# Design review: a nanobody against a MarR-type domain

The target was an HTH marR-type domain-containing protein from Chloroflexota.

Target sequence: MADASHIYNLLKEIFFLIDDGDRQLFSQYNLSVPRFYILWHLRNEPGISSRRLSELMICDKSNITRLSKGLESDGLVVRQPHETDGRALRLYLTERGERICREAFEAHQAYNDQRLTCYPGDAQEDLQQYLERLKDNLFTELYVNGVVTDV

Starting nanobody, numbered sequentially like the target: QVQLVESGGGSVQAGGSLRLSCAASGTISSVHALGWFRQAPGKEREGVAALVLTTGYKYYADSVKGRFTVSLDNAKNTVYLQMNSLKPEDTALYYCAAFPLKISYMRRVSPKIYWGQGTQVTVSA

In silico complex, binder last:
């Protein structure tokens, strides 16, 4: 019989194992996980500001500025003046940053495919449906049911 | 930024039906879910129904299950709330809400909610 406490523990343990594997993978490119996702956002939305980037990531603005400066120092990112707002900066990938981001992204996608090879395709579809249903239930409980809106 | 415009409110006798509409505009592609909330005089705003756009998952509060139906017209970016078998307890100002941020591995903050101005529903005994 299914045990909710065991399922809860499995979800938490799987998250930590995925996180550990991600950290090991990205370290091969001299990237932390947040530094990779900065590059990824810049690849998807060239010219994004530090403010918008902090909204898309879980880091506060000071952390985004620090991480971006480190990426700039490493030759992966450049900052350019905004063409219509003299106080704004646009963030772009360098050629080297684009290549490293692409390679790390492709490696991560292959790793995610490999992570799921314990299941055949139809089982992967079932897993996706179960996880989507759980996510939708948790989302609506937290944000529509009003339980979290006052916290 | 998302703008929401509700319509379809009005007065009806108990047992009647109303259909609320919420037209959404702006950066709609970033919206994860659309929902309906209501607030009666002297009470807190409460969730009524919601639709998760990526999966089609529908949520209903226990007090409205089996009587209310949420649906979406993708072509018009409009969410509907069909309210059947209305009761005096359903009397409230009904708000459309948009949840424009998806929950992702890099975002743990509560989603910012965009609200409409509301449409009044009054159900007389």
């Amino acid at each position: 019989m299914a045990d909710a406490s065991h399922i809860y523990n499995l979800l938490k343990e799987i998250f930590f194992l995925i996180d550990d594997g991600d950290r090991q993978l990205f370290s091969q490119y001299n990237l932390s996980v947040p530094r990779f996702y900065i590059l990824w956002h810049l690849r998807n939305e060239p010219g994004i500001s530090s403010r918008r980037l902090s909204e898309l990531m879980i880091c506060d603005k000071s952390n985004i500025t620090r991480l971006s400066k480190g990426l700039e120092s490493d030759g992966l990112v450049v900052r350019q003046p905004h063409e219509t707002d003299g106080r704004a900066l646009r963030l772009y990938l360098t050629e080297r940053g684009e290549r490293i981001c692409r390679e790390a992204f492709e490696a991560h996608q292959a790793y995610n495919d490999q992570r799921l090879t314990c299941y055949p395709g139809d089982a992967q579809e079932d897993l996706q449906q179960y996880l989507e249903r759980l996510k939708d239930n948790l989302f609506t409980e937290l944000y529509v049911n009003g339980v979290v809106t006052d916290v | 930024q998302v703008q929401l415009v509700e319509s379809g409110g009005g007065s009806v006798q108990a047992g009647g039906s109303l259909r609320l509409s919420c037209a959404a505009s702006g950066t709609i592609s970033s919206v994860h879910a659309l929902g309906w909330f209501r607030q009666a005089p002297g009470k807190e705003r409460e969730g009524v129904a919601a639709l998760v756009l990526t999966t089609g998952y529908k949520y209903y509060a226990d007090s409205v299950k089996g009587r209310f139906t949420v649906s979406l017209d993708n072509a018009k970016n409009t969410v509907y709330l069909q309210m059947n078998s209305l009761k005096p307890e359903d009397t409230a100002l009904y708000y459309c809400a948009a949840f424009p941020l998806k929950i992702s591995y890099m975002r743990r903050v509560s989603p910012k909610i965009y609200w409409g101005q509301g449409t009044q529903v009054t159900v007389s005994a």

All structures and effects on binding are computational calls from a structure prediction model, not measurements.

## CDR2 tyrosines and CDR3 hydrophobic contacts

The model suggested that Y57K with F99L left affinity lower than before. The binder's Tyr57, in CDR2, had rested against the target's Arg133, Asp136 and Thr140, while Phe99, in CDR3, met the target's Phe139, Tyr143 and Val144. The variant lacked both rings and could not be placed reliably, so neither substitution could be blamed alone.

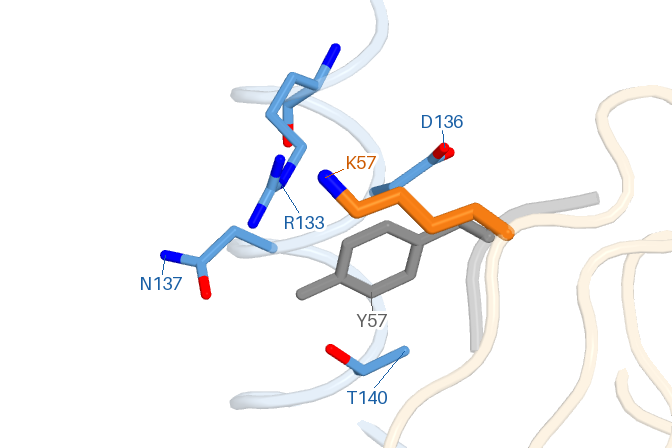
Y57K laid onto the earlier pose near Arg133, Asp136 and Thr140, with the old side chain gray, the new one orange and target residues blue. Each close-up shows one of several predicted models, with close polar atoms joined by dashes; only those that persist from model to model count as bonds in the text.

Y59T, in CDR2, appeared to compromise predicted binding. Tyr59 had covered the target's Thr140 and Val144 and hydrogen-bonded to Asn145. No dependable pose emerged; threonine keeps a hydroxyl but was probably too short to span those residues.

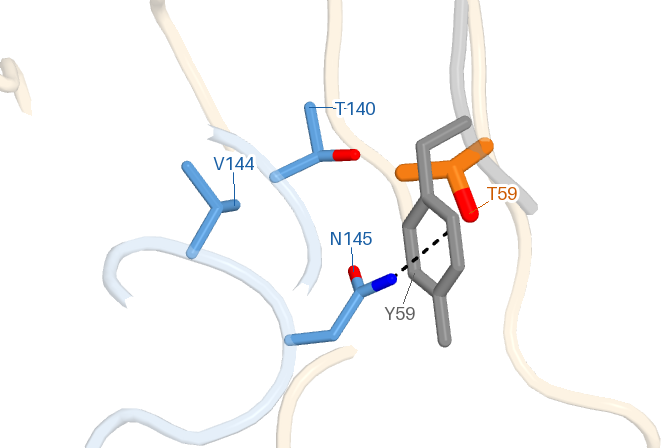
Y59T beside the target's Thr140, Val144 and Asn145.

Under M106G, the interface was predicted to be neither stronger nor weaker. Met106, in CDR3, had leaned on the target's Tyr37 and Met57, which glycine only grazed. The binder's Tyr105 gained contact with target Trp40, perhaps compensating. The starting design remained the incumbent.

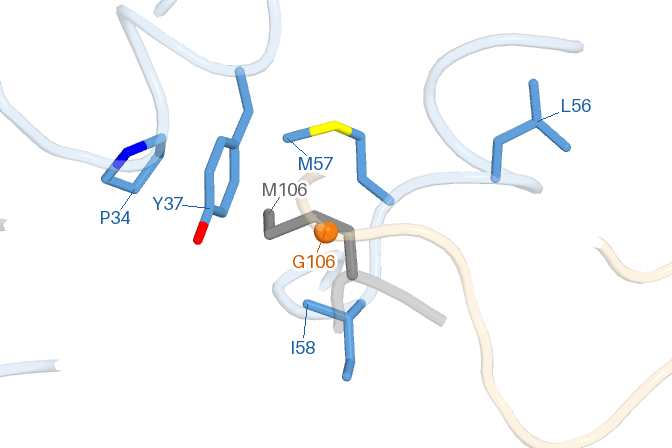
M106G near the target's Tyr37, Leu56, Met57 and Ile58.

The model suggested that Y57R lowered affinity, and its pose was uncertain. Arginine might pair with the target's Asp136, but it would also put a flexible, positive side chain beside Arg133 where a flat ring had been.

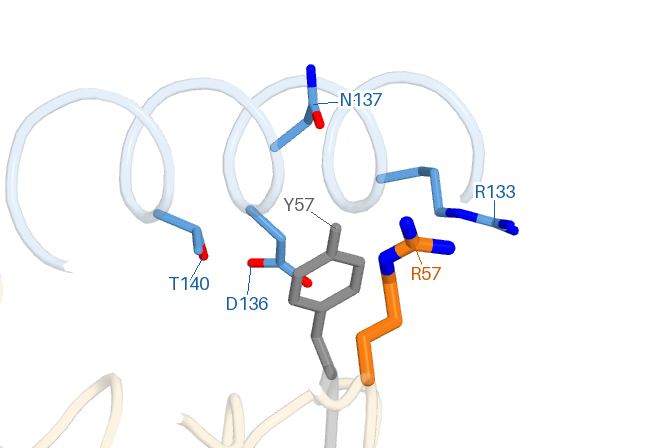
Y57R with the target's Arg133, Asp136, Asn137 and Thr140.

Y57S with M106S appeared to impair predicted binding, again without a trustworthy pose. Since glycine had been tolerated at 106, losing the ring at 57 was the likelier cause, though neither serine was tested alone.

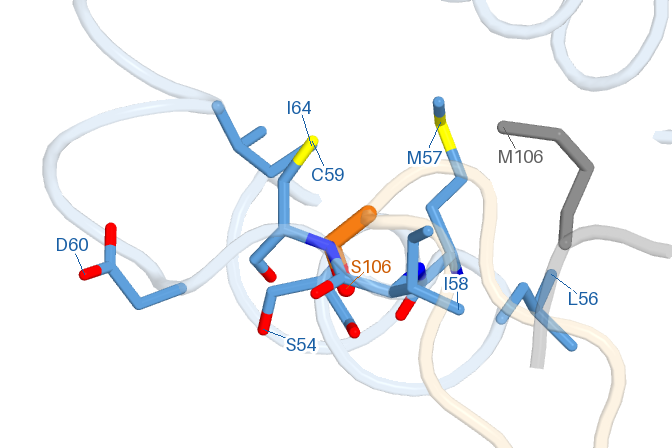
M106S laid onto the earlier pose near the target's Leu56, Met57, Ile58 and Cys59.

## CDR1 and CDR2 along the target helix

Under H32Y, in CDR1, the predicted interface became stronger, and this variant became the incumbent. His32 had contacted only the target's Phe139. Tyrosine kept that contact, reached Lys135 and hydrogen-bonded to Asp136, which apparently outweighed the binder's Thr55 losing its packing against Asp136.

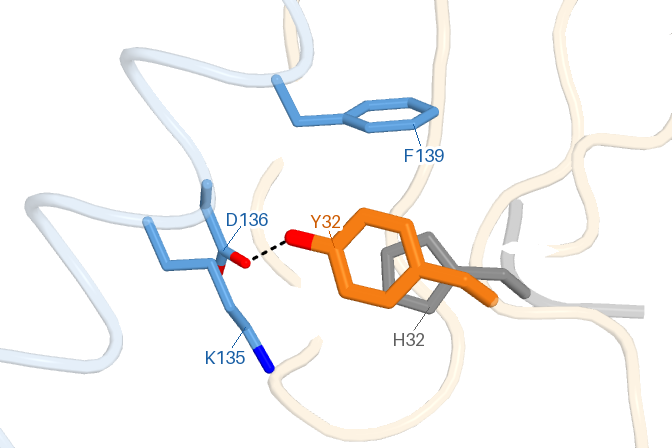
H32Y beside the target's Lys135, Asp136 and Phe139.

The model suggested that Y57F left affinity about where it was, and tyrosine was retained. Phenylalanine met the same target residues, Arg133, Asp136, Asn137 and Thr140, while CDR3 picked up contacts with Met57 and Ile58. Taken with the earlier variants, this implied that the ring mattered more than its hydroxyl.

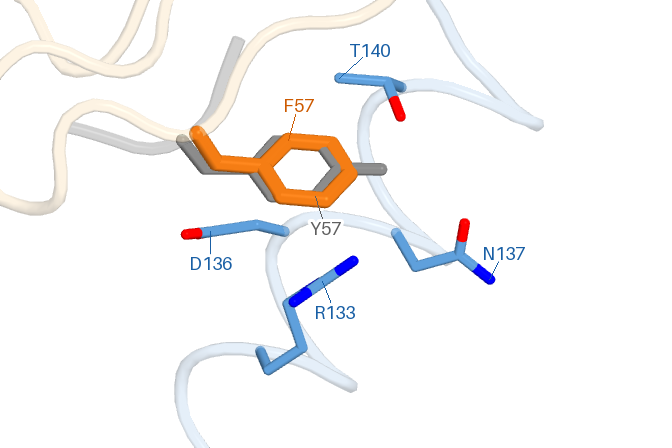
Y57F against the target's Arg133, Asp136, Asn137 and Thr140.

Y59D with S104R appeared to compromise predicted binding severely, leaving no reliable pose. Ser104, in CDR3, had no consistent target contact in the incumbent, whereas Tyr59 engaged Thr140, Val144 and Asn145. Replacing that ring with a short acid was a plausible cause, but the arginine could also have contributed.

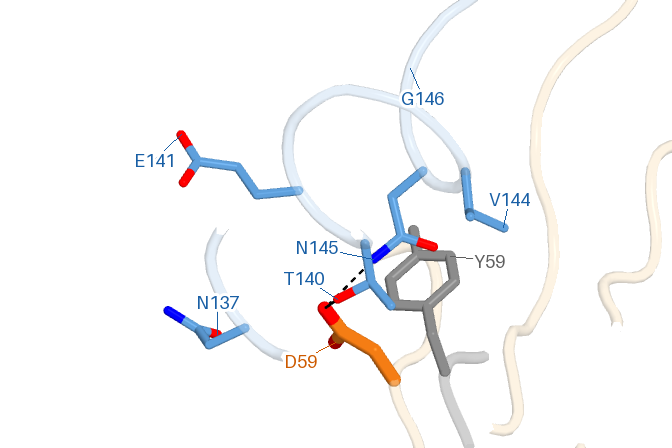
Y59D near the target's Thr140, Glu141, Val144 and Asn145.

Under Y32V, the interface was predicted to weaken, and the binder's placement became doubtful. Valine has no hydroxyl to offer the target's Asp136 and was presumably too small to bridge Lys135 and Phe139.

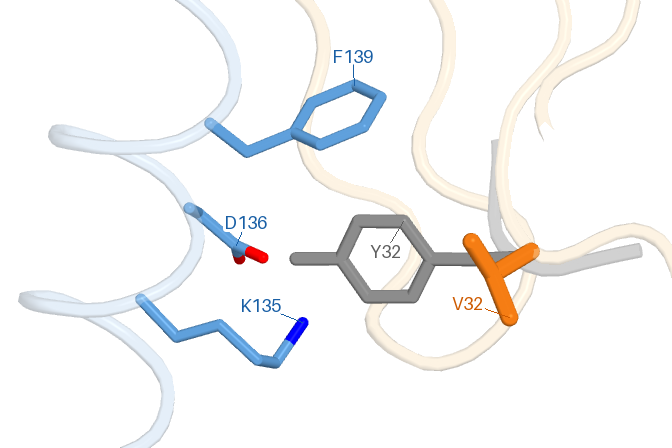
Y32V with the target's Lys135, Asp136 and Phe139.

## CDR3, from the target's Phe139 to its Ile58 loop

The model suggested that P111V raised affinity, making this variant the incumbent. Pro111 had touched the target's Tyr143; valine touched Phe139 as well, a reasonable fit for a branched hydrophobic side chain between two rings. Elsewhere, the binder's Thr55 regained its packing on Asp136, Ser104 met Ile58 and Tyr105 met Val33, while framework contacts with the target's Val147 and Val148 disappeared. The benefit may therefore have extended beyond the valine's own contacts.

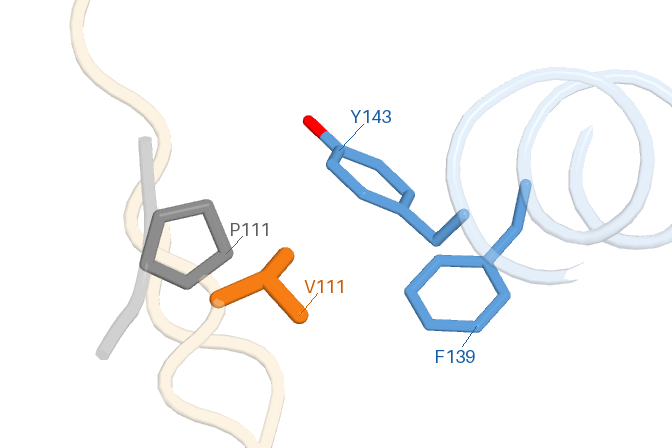
P111V next to the target's Phe139 and Tyr143.

S104E with V109I appeared to reduce predicted binding. Ser104 had by now settled against the target's Met57 and Ile58, with a hydrogen bond to the Met57 backbone. Glutamate gave these up and only brushed His41, while position 109 stayed peripheral with either side chain. The pose shifted, and the binder's Arg107 lost both its salt bridge to Asp19 and its proximity to the like-charged Arg23. Position 104 seemed the likelier culprit, although the substitutions were not separated.

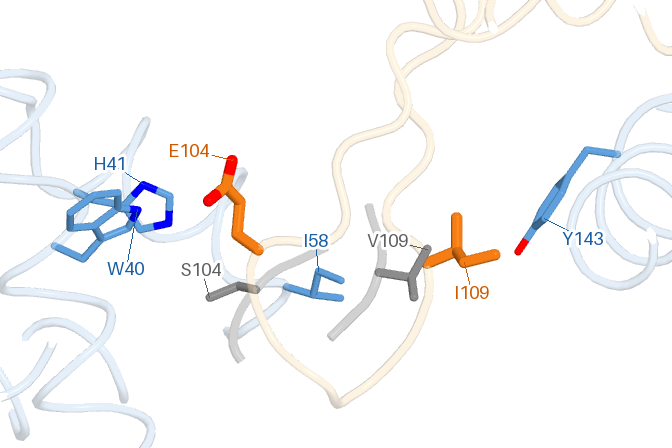
S104E and V109I, with the old binder laid onto the new pose, near the target's Trp40, His41, Ile58 and Tyr143.

Under K102R, the predicted interface was essentially unchanged, and lysine stayed. Both side chains placed a positive charge near the target's Arg52, so any repulsion there would have persisted.

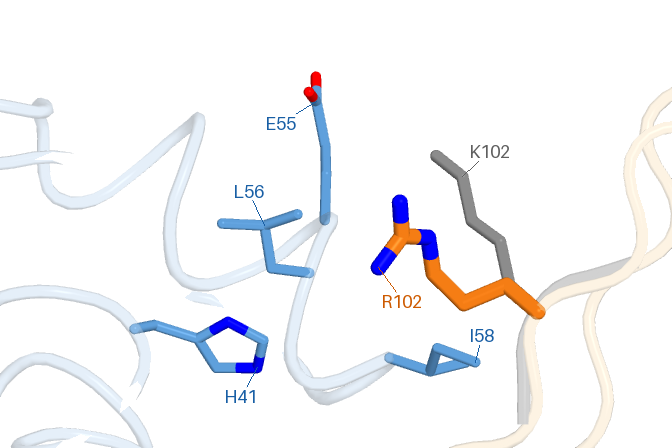
K102R with the target's His41, Glu55, Leu56 and Ile58.

The model suggested that R108K made little difference to affinity, and it was not carried forward. Both residues lay against the target's Ile58, a contact that probably used the aliphatic stem they share.

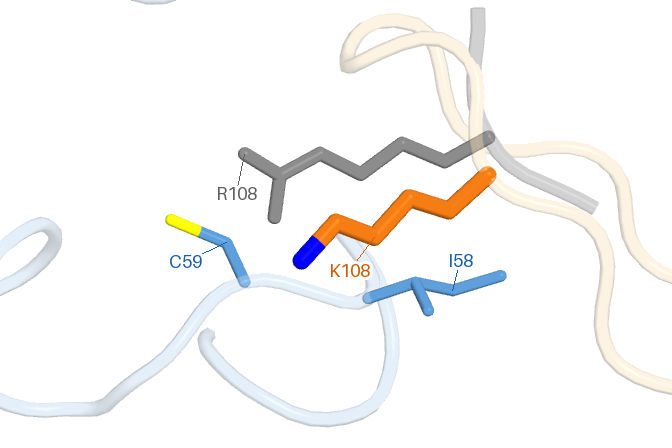
R108K beside the target's Ile58 and Cys59.

Y32R with S104Y appeared to weaken predicted binding greatly, and no credible pose remained. The variant removed the ring serving the target's Lys135, Asp136 and Phe139, introducing positive charge near that lysine. It also put a bulky ring where serine had bonded to the Met57 backbone. Either change could have been disruptive.

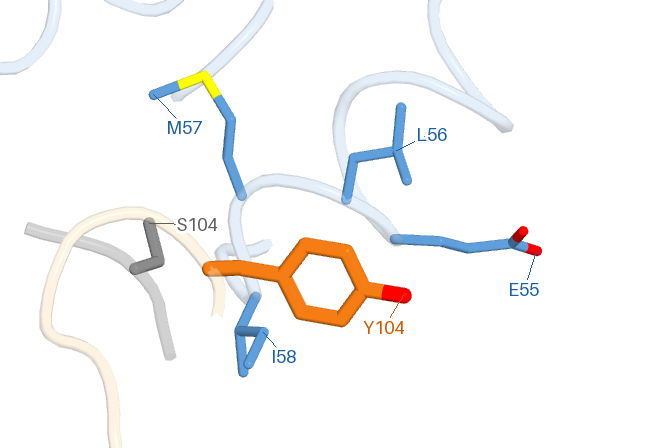
S104Y near the target's Glu55, Leu56, Met57 and Ile58.

Under S104T, the interface was predicted to become weaker. Threonine kept no consistent target contact, losing the Met57 backbone bond despite having a hydroxyl; its extra methyl may have prevented a close approach. The binder's Arg107 again parted from Asp19 and Arg23, and new framework contacts with the target's residues 146 to 148 evidently did not compensate.

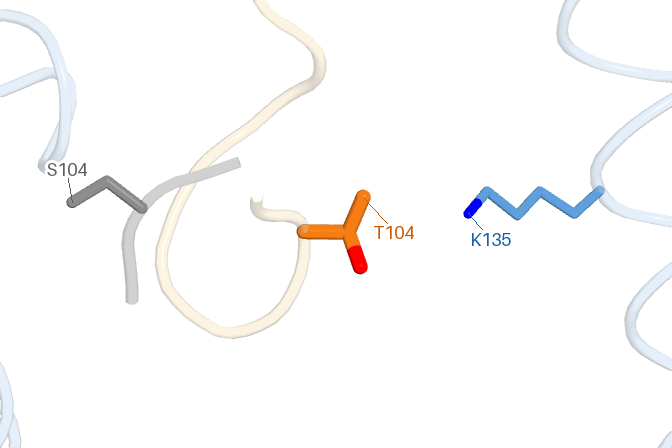
S104T, with the old binder laid onto the new pose and the target's Lys135 drawn.

The model suggested that P100E with Y105P left affinity higher than before, and the pair joined the incumbent. The contacts did not explain this. Position 100 had no lasting target contact before or after, and Pro105 kept Tyr37 and Met57 while giving up the tyrosine's contacts with Val33 and Pro34. Moving a proline within CDR3 may have favored a better loop shape, but neither substitution was isolated.

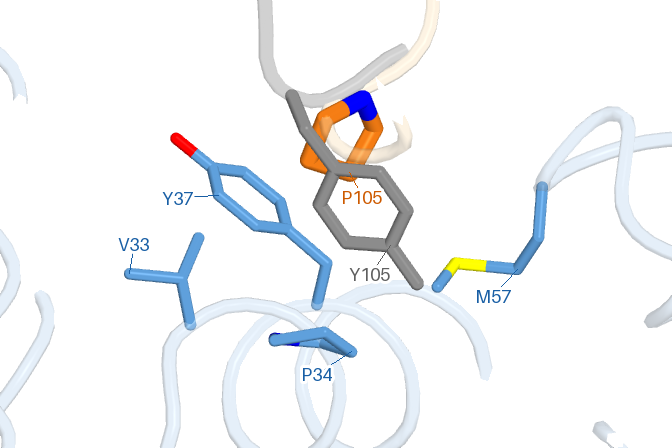
Y105P with the target's Val33, Pro34, Tyr37 and Met57.

S104T, made on this new incumbent, appeared to compromise predicted binding. Threonine still touched the target's Ile58 but lost the packing and backbone bond to Met57. The binder's Pro105 also came away from Met57, and Met106 from Cys59, suggesting that one methyl group could unsettle the neighboring stretch of loop.

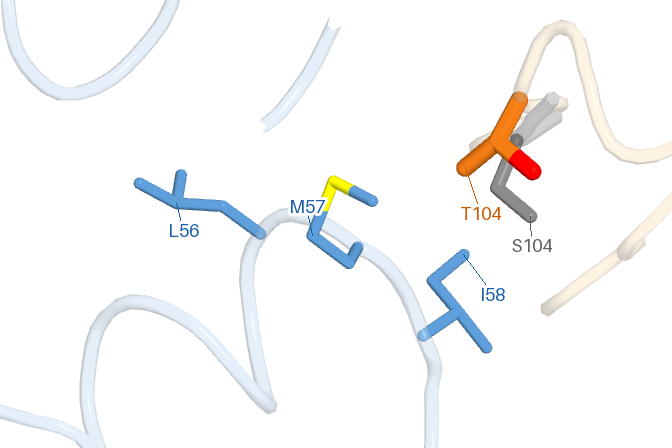
S104T beside the target's Leu56, Met57 and Ile58.

## The assembled interface

The best design carried H32Y, P100E, Y105P and P111V. It was predicted to bind far better than the start, with moderate confidence in the modelled interface.

Final sequence: QVQLVESGGGSVQAGGSLRLSCAASGTISSVYALGWFRQAPGKEREGVAALVLTTGYKYYADSVKGRFTVSLDNAKNTVYLQMNSLKPEDTALYYCAAFELKISPMRRVSVKIYWGQGTQVTVSA

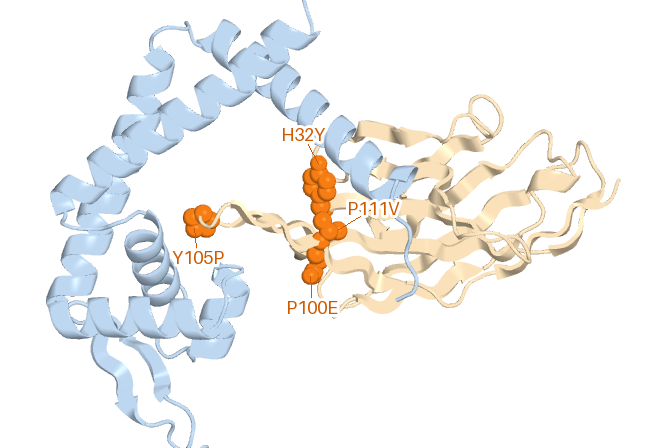
The whole final complex, with the target pale blue, the binder pale orange and side chains that differ from the start as orange spheres.

Along the target's helical surface from Glu132 to Asn145, the predictions favored aromatic side chains. They preferred tyrosine at binder position 32, covering Lys135 and Phe139 while bonding to Asp136, and tyrosine at 59, reaching Thr140, Val144 and Asn145. Position 57 accepted tyrosine or phenylalanine, although the final tyrosine also bonded to Asn137. Valine was favored over proline at 111, against Phe139 and Tyr143. Phe99 shared that patch but was never changed alone.

At the target's Met57 and Ile58, the predictions favored serine at 104, small enough to bond to the backbone, in a loop carrying Glu100 and Pro105 together. Position 106 tolerated glycine in the starting design, and 102 and 108 accepted either lysine or arginine. The salt bridge from binder Arg107 to target Asp19 looked worth preserving, though it was not tested directly.

The predictions argued against small or charged replacements for the rings at 32, 57 and 59, and against anything larger than serine at 104, even threonine.